The target is PurS, a subunit of phosphoribosylformylglycinamidine synthase from Deferribacterales: MKAIVTVKLKDVVLDPQGQAVLGSLSKLGYDFVKDVRVGKVIEIEFDKVRKYDDKIKELTEKLLVNPIIEEYTINYVSEK

The starting design is a 77-residue minibinder: MSLKDLQLALAGAKFNKADLREYKLAGIRLERAYKAAGDKRNEAKTRRTVRYFAQIEEDFRLRIISLKAQIAAKKGQ

Structure prediction before any mutation:
């Protein structure tokens, strides 16, 4: 089973990678683009256990995500 | 906190410190680009964000030191 953890900077935090991409798009004539934000995806493969959702959430919040500047979502994908 | 809880917190602090360093470095490159372009407003905004990331990175550095000390103390009991 997989958990797909999507992590990005909170909206109030300036995203330097996103701003660099936005600047490039403006130079290339894509001025209709209002903003760009760049995140990361962390894929966790695990054996399905009791309360795996609580355990994956704990792991995500304690190990993988900086709660000061980041926010996350978790989606689960079954493999058989 | 149990020894296992402390070890998990240490791993998290190390991961997050490295992540903050990457955000900070991306910010420094962006600040340099704005300075070269003469964009003083965005240069100043970016410099504030770099300082913010650097402060959080430093907070994690100190947290790592503290967690290592707590782990050592726990192993000595």
């Amino acid at each position: 089973m997989k958990a797909i953890v999507t992590v990005k900077l909170k909206d109030v935090v300036l995203d330097p990678q996103g701003q660099a991409v936005l600047g490039s798009l403006s130079k290339l004539g894509y001025d209709f683009v209002k903003d760009v934000r760049v995140g990361k995806v962390i894929e966790i493969e695990f054996d399905k256990v009791r309360k795996y959702d609580d355990k994956i959430k704990e792991l995500t919040e304690k190990l993988l995500v900086n709660p000061i500047i980041e926010e996350y979502t978790i989606n689960y994908v079954s493999e058989k | 906190m149990s020894l296992k809880d402390l070890q998990l917190a240490l791993a998290g602090a190390k991961f997050n410190k490295a992540d903050l360093r990457e955000y900070k470095l991306a910010g420094i490159r962006l600040e340099r680009a704005y300075k070269a372009a003469g964009d003083k407003r965005n240069e100043a905004k970016t410099r504030r964000t770099v300082r913010y990331f650097a402060q959080i990175e430093e907070d994690f550095r100190l947290r790592i030191i503290s967690l290592k000390a707590q782990i050592a103390a726990k192993k000595g009991q």

The binder presents two helices to the target. The site includes a helical stretch around target K62, L63 and L64, a loop carrying V65, N66, I68 and I69, the charged strand residues K40 and E70, and a patch running from L9 to A20. All structures and binding outcomes here are computed rather than measured.

## Candidate 1

Q: Tighter or looser binding after L8Y/F15S/N16F/F53R?

A: Far looser, as predicted, with no reliable pose. In the starting design, binder F15 rests on target L64, N16 hydrogen-bonds to the backbone of target N66, and F53 covers target L9, V13, P16 and I69. Putting charged arginine on that greasy patch is probably costly, though any of the mutations could contribute.

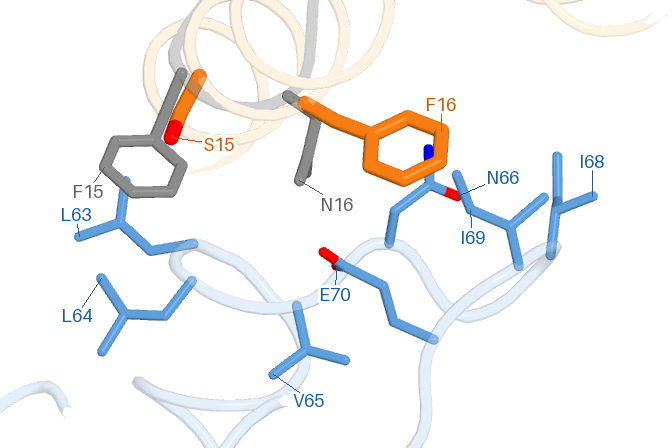
N16F and F15S near target L64 and N66, overlaid on the earlier pose, with old side chains gray, new ones orange and target residues blue. Throughout, dashed lines are the polar contacts of just the one model drawn; the text counts only contacts that most of the models share.

## Candidate 2

Q: Gain, loss or no change from G12A/N16Q/L20V/A26S?

A: No real change is predicted. Binder A12 now packs against target L63, and the longer Q16 hydrogen-bonds to the backbone of target L63 and L64 as well as N66. The shorter V20 only grazes target I69, so gains and losses may cancel.

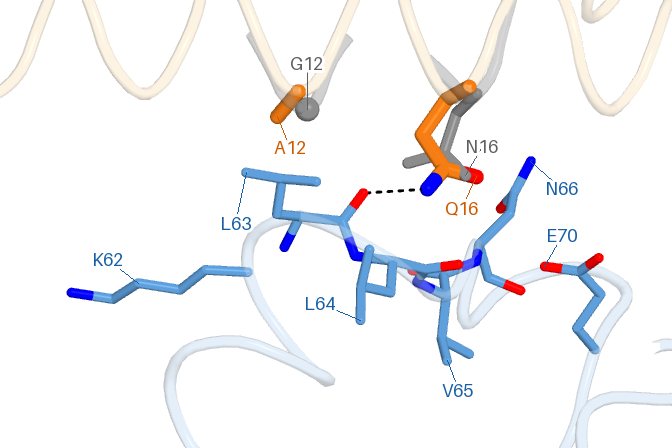
N16Q and G12A beside target L63, L64 and N66.

## Candidate 3

Q: How would you describe the impact of G12L/L30T?

A: Strongly negative, most likely, and no dependable pose emerges. Leucine may crowd the spot where binder G12 skims target K62 and L63. Threonine is also a small, polar substitute for binder L30, which covers target P16, Q19 and A20.

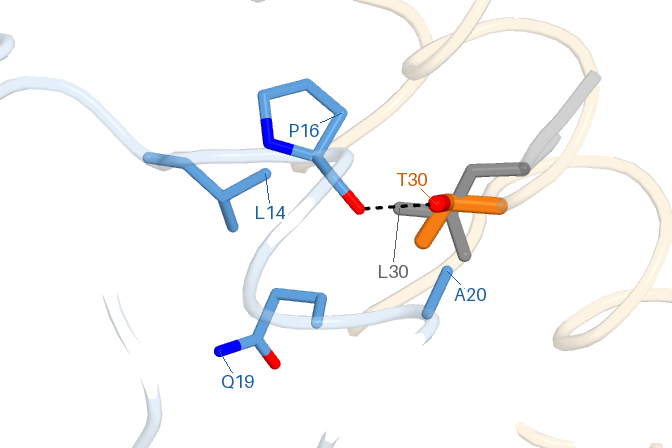
L30T facing target P16, Q19 and A20.

## Candidate 4

Q: Should I worry that A11V/I56Y might wreck binding?

A: Binding is predicted to worsen, yes. Binder V11 settles against target L63, and Y56 against target I68 and I69, where the old residues made only glancing contact. The added packing does not explain the loss.

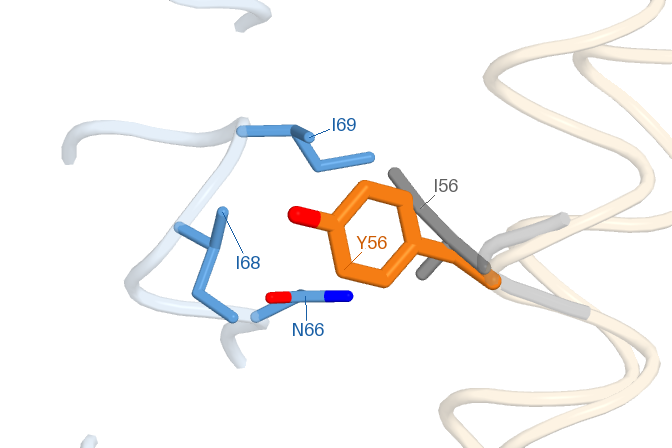
I56Y beside target N66, I68 and I69.

## Candidate 5

Q: Does G12S/L20P/A26K/L30I reduce the binder's hold?

A: Yes, the predicted hold is greatly reduced, and the pose is uncertain. Binder L20 had packed against target I69, and proline there probably disrupts the first helix. Binder G12 and L30 change again too, so the blame cannot be pinned down.

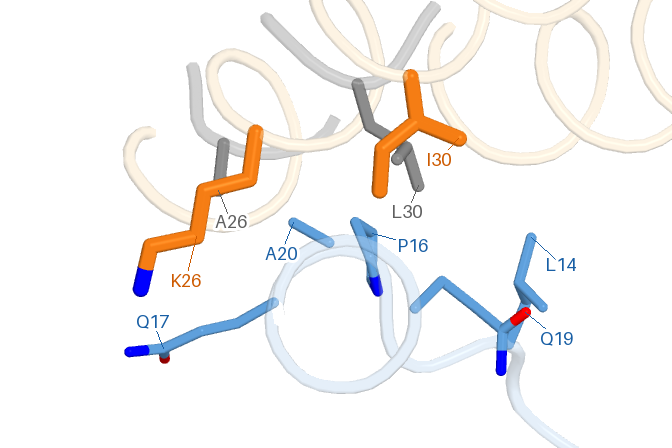
L30I and A26K near target P16, Q17, Q19 and A20.

## Candidate 6

Q: Tighter or looser after N16H/D19N?

A: Tighter, by prediction, and this becomes the current lead. Binder H16 trades a backbone hydrogen bond for packing along target L64, V65 and N66. Binder D19 formed a salt bridge with target K40 but sat near the negative E70. Neutral N19 hydrogen-bonds to that lysine, plausibly without the repulsion. Binder F15 also picks up target I42. Neither mutation is tested alone.

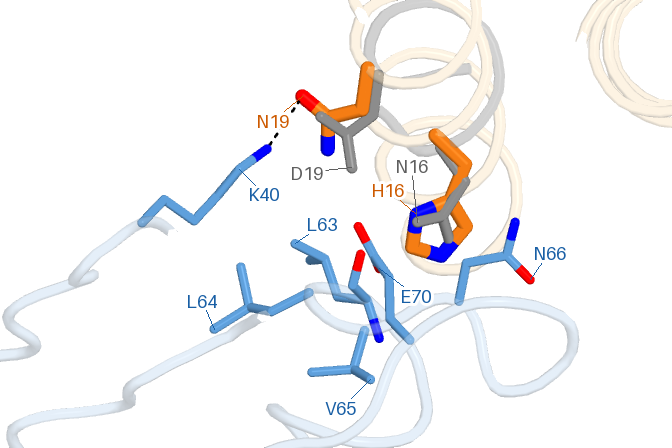
N16H and D19N with target K40, L64, N66 and E70.

## Candidate 7

Q: Gain, loss or no change from L20M/F60Q?

A: A predicted loss. Binder M20 keeps leucine's contact with target I69, while Q60 gives up most of phenylalanine's packing on target N66. A flexible methionine or a polar glutamine may suit these spots less well.

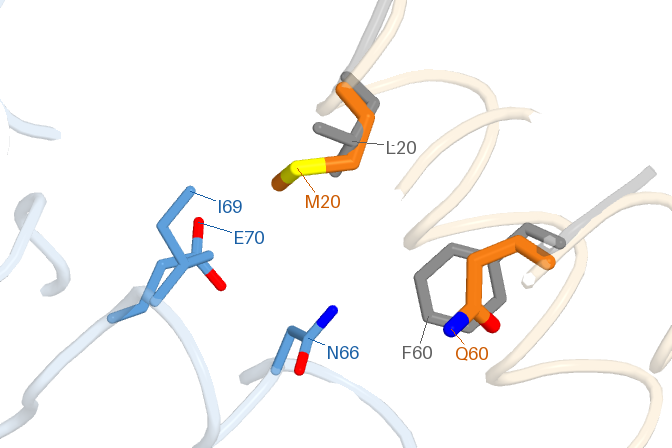
L20M and F60Q near target N66 and I69.

## Candidate 8

Q: What is the impact of H16S/A26E/T49V/Y52M?

A: Negative, most likely. Binder S16 just brushes target N66, apparently too short to line the loop as histidine did. Binder M52 largely lets go of target I69, while V49 keeps the contact with target L14.

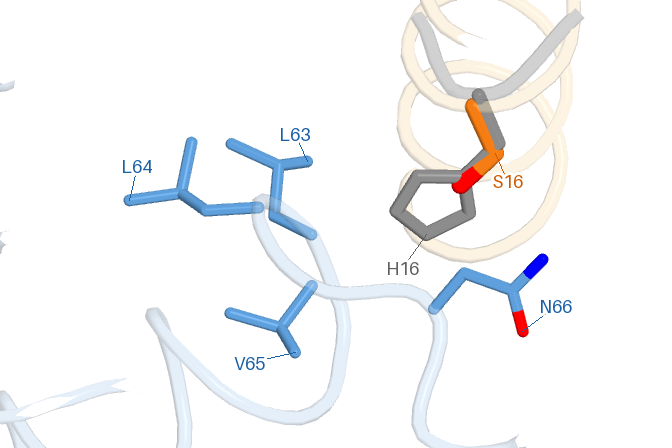
H16S opposite target L64, V65 and N66.

## Candidate 9

Q: I'm worried L8F/H16N/N19S/Y52L might wreck binding. Should I be?

A: No, predicted binding stays about the same, so the current lead remains. Binder F8 adds target L59 to leucine's contacts with K62 and L63, N16 regains its backbone bond to target N66, and S19 still hydrogen-bonds to target K40. Binder L52 eases off target I69 as I56 moves onto it.

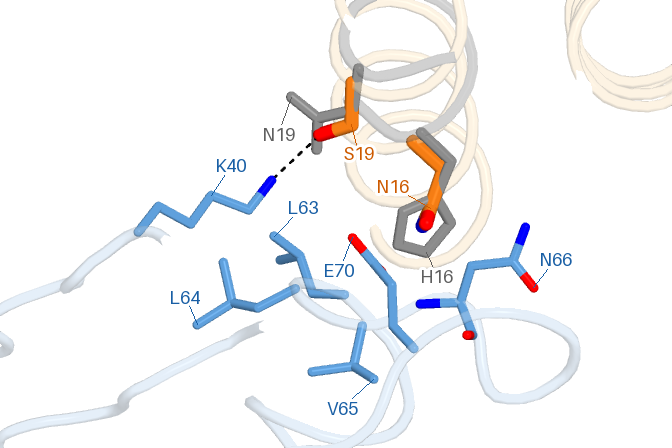
H16N and N19S with target K40 and N66.

## Candidate 10

Q: Does G12W/Y23I/L30V/F60N weaken the hold on the target?

A: Yes, the modelled hold is far weaker. Binder Y23 packed against target L9 and I69 and hydrogen-bonded to E70, whereas I23 packs only on target P16. Binder V30 slips off that proline, and N60 leaves target N66. Bulky W12 finds new contacts around target L63 and N66, but they apparently cannot compensate.

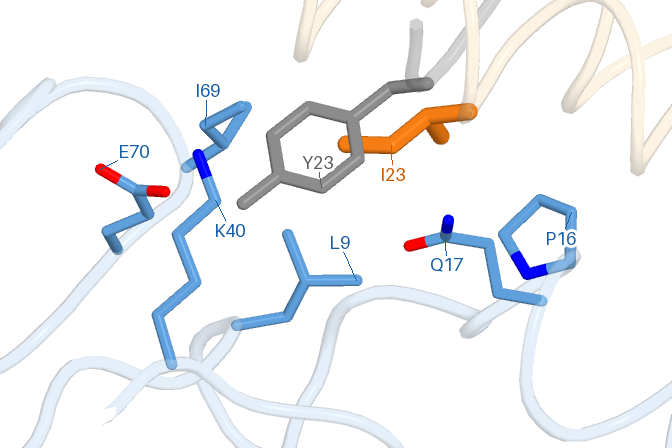
Y23I among target L9, P16, I69 and E70.

## Candidate 11

Q: Tighter or looser after N19E/Y52E?

A: Much looser, the prediction says. Binder E19 restores the salt bridge to target K40, along with the like charge near target E70. Binder E52 abandons the hydrophobic target I69, and F15 and F53 lose some packing. Either new acid could be responsible.

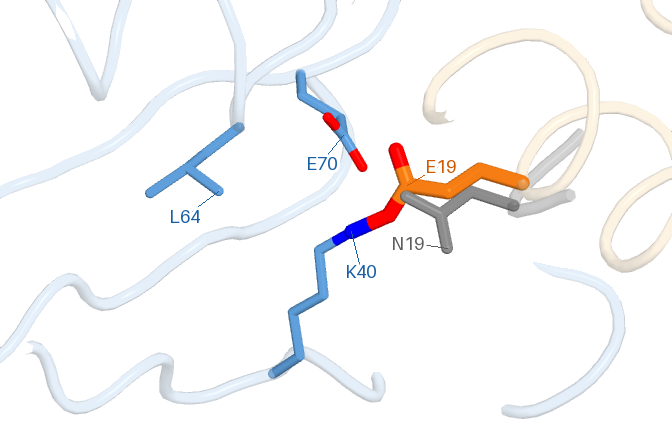
N19E near target K40 and E70.

## Candidate 12

Q: Gain, loss or no change from L8F/G12A?

A: Essentially no predicted change. Binder F8 again reaches target L59, and A12 meets target L63. Binder F15 exchanges target I42 for L63, which may offset the extra packing.

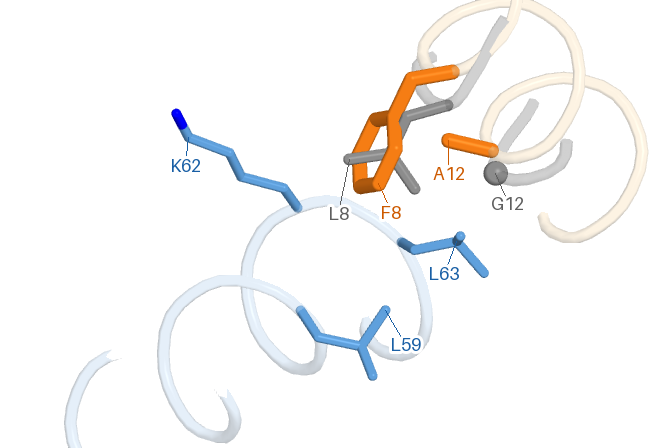
L8F and G12A against target L59, K62 and L63.

## Candidate 13

Q: How would you describe the impact of G12F/G27V?

A: Very negative, most likely, with no trustworthy pose. Binder G12 and G27 lie just off target L63 and P16 respectively. Larger side chains may prop the helix away from the surface.

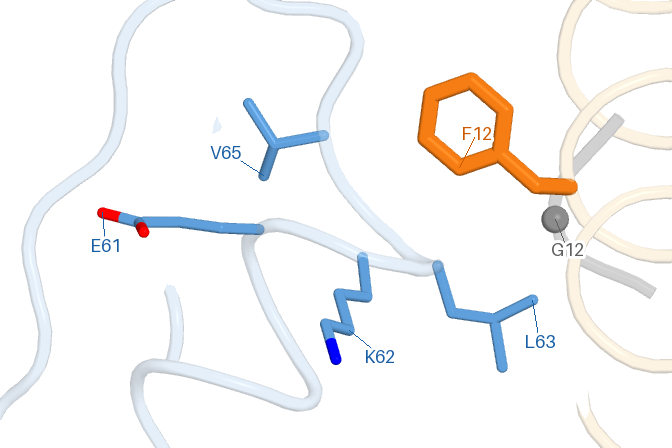
G12F beside target K62, L63 and V65.

## Candidate 14

Q: Should I worry about L8I/L30D/T49F/F53Y?

A: Yes, binding is predicted to worsen sharply. Binder I8 retreats from target K62 and L63, and charged D30 loses target Q19 and A20. Binder F49 adds target V13, while Y53 bonds to the backbone of target L14 but loses L9. The hydrogen bonds to target K40 and E70 also vanish, suggesting a wider disturbance.

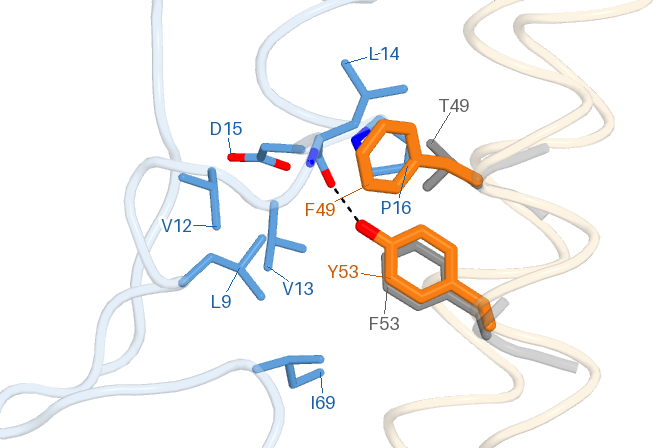
F53Y and T49F near target L9, V13, L14 and P16.

## Candidate 15

Q: Does F15L/N19Q/Y34F/T49D reduce the binder's grip?

A: Yes, the expected grip is weaker. Binder L15 meets target L63 instead of I42 and L64. Binder Q19 turns from target K40 to N66 and E70, while Y23 loses target I69 and its bond to E70. The new contacts seem a poor exchange.

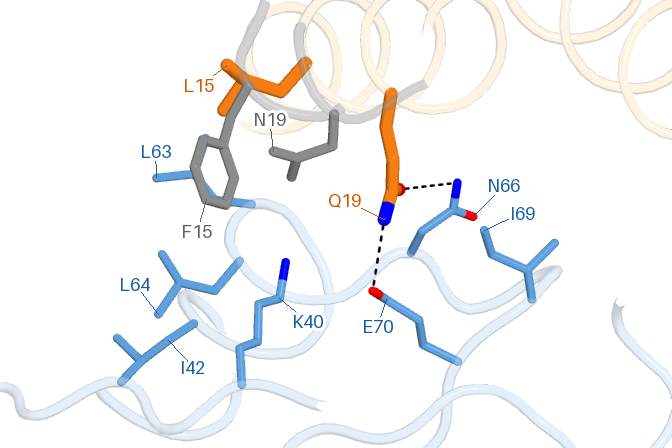
N19Q and F15L with target K40, I42, L64 and E70.

## Candidate 16

Q: Tighter or looser after L8F/H16Q/Y52L/F60I?

A: Tighter, by prediction, so it takes over as the current lead. Binder Q16 hydrogen-bonds to target N66 and to the backbone of K62 and L63, while F8 reaches target L59. The smaller L52 and I60 only graze the target, but binder I56 now packs on target I69, and L20 on N66. L8F, Y52L and glutamine at 16 all appeared in neutral candidates, so the benefit may depend on the combination.

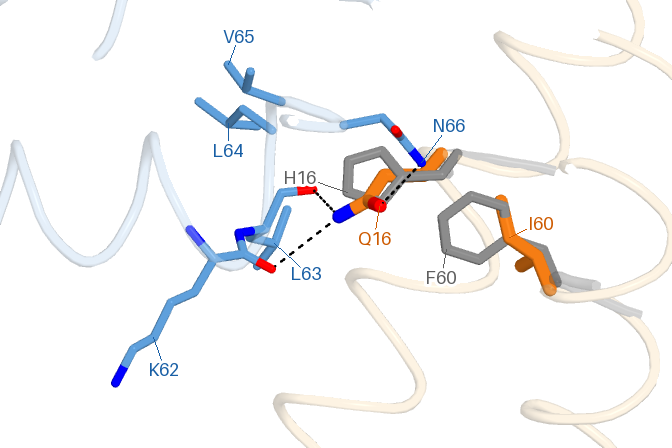
H16Q and F60I along target K62 to N66.

## What this target wants

The best design is candidate 16, which carries L8F/N16Q/D19N/Y52L/F60I relative to the start and is predicted to bind far better, with a confident interface: MSLKDLQFALAGAKFQKANLREYKLAGIRLERAYKAAGDKRNEAKTRRTVRLFAQIEEDIRLRIISLKAQIAAKKGQ

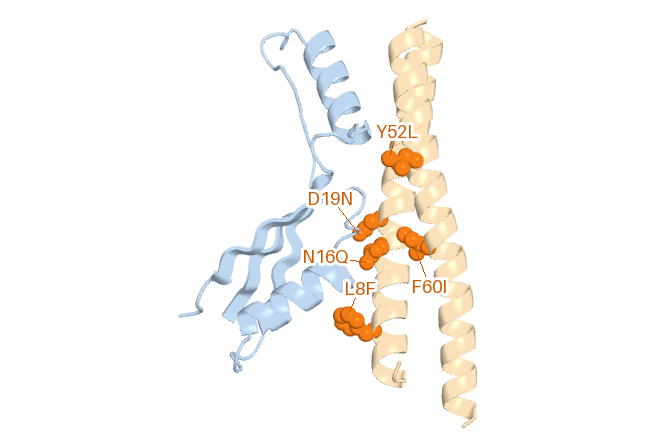
The final complex, with the target pale blue, the binder pale orange and side chains that differ from the start as orange spheres.

The predictions favor a hydrophobic face on the binder: F15 on target I42 and L64, L20 and I56 on target I69, L30 on target P16, Q19 and A20, and F53 across target L9, V13, P16 and I69. Leucine or phenylalanine suits binder position 8, and T49 stays against target L14.

They also favor neutral hydrogen bonders: binder Q16 along the target backbone near N66, N19 at target K40, and Y23 at target E70. Binder positions 52 and 60 can accept smaller hydrophobic residues.

The changes to avoid are less certain, because mutations always came in groups. Predicted binding falls sharply in every candidate that replaces binder L30 or F53, or puts anything beyond alanine at position 12. The predictions also lean against an acid at binder position 19, proline in the first helix, and added bulk merely to make more contact.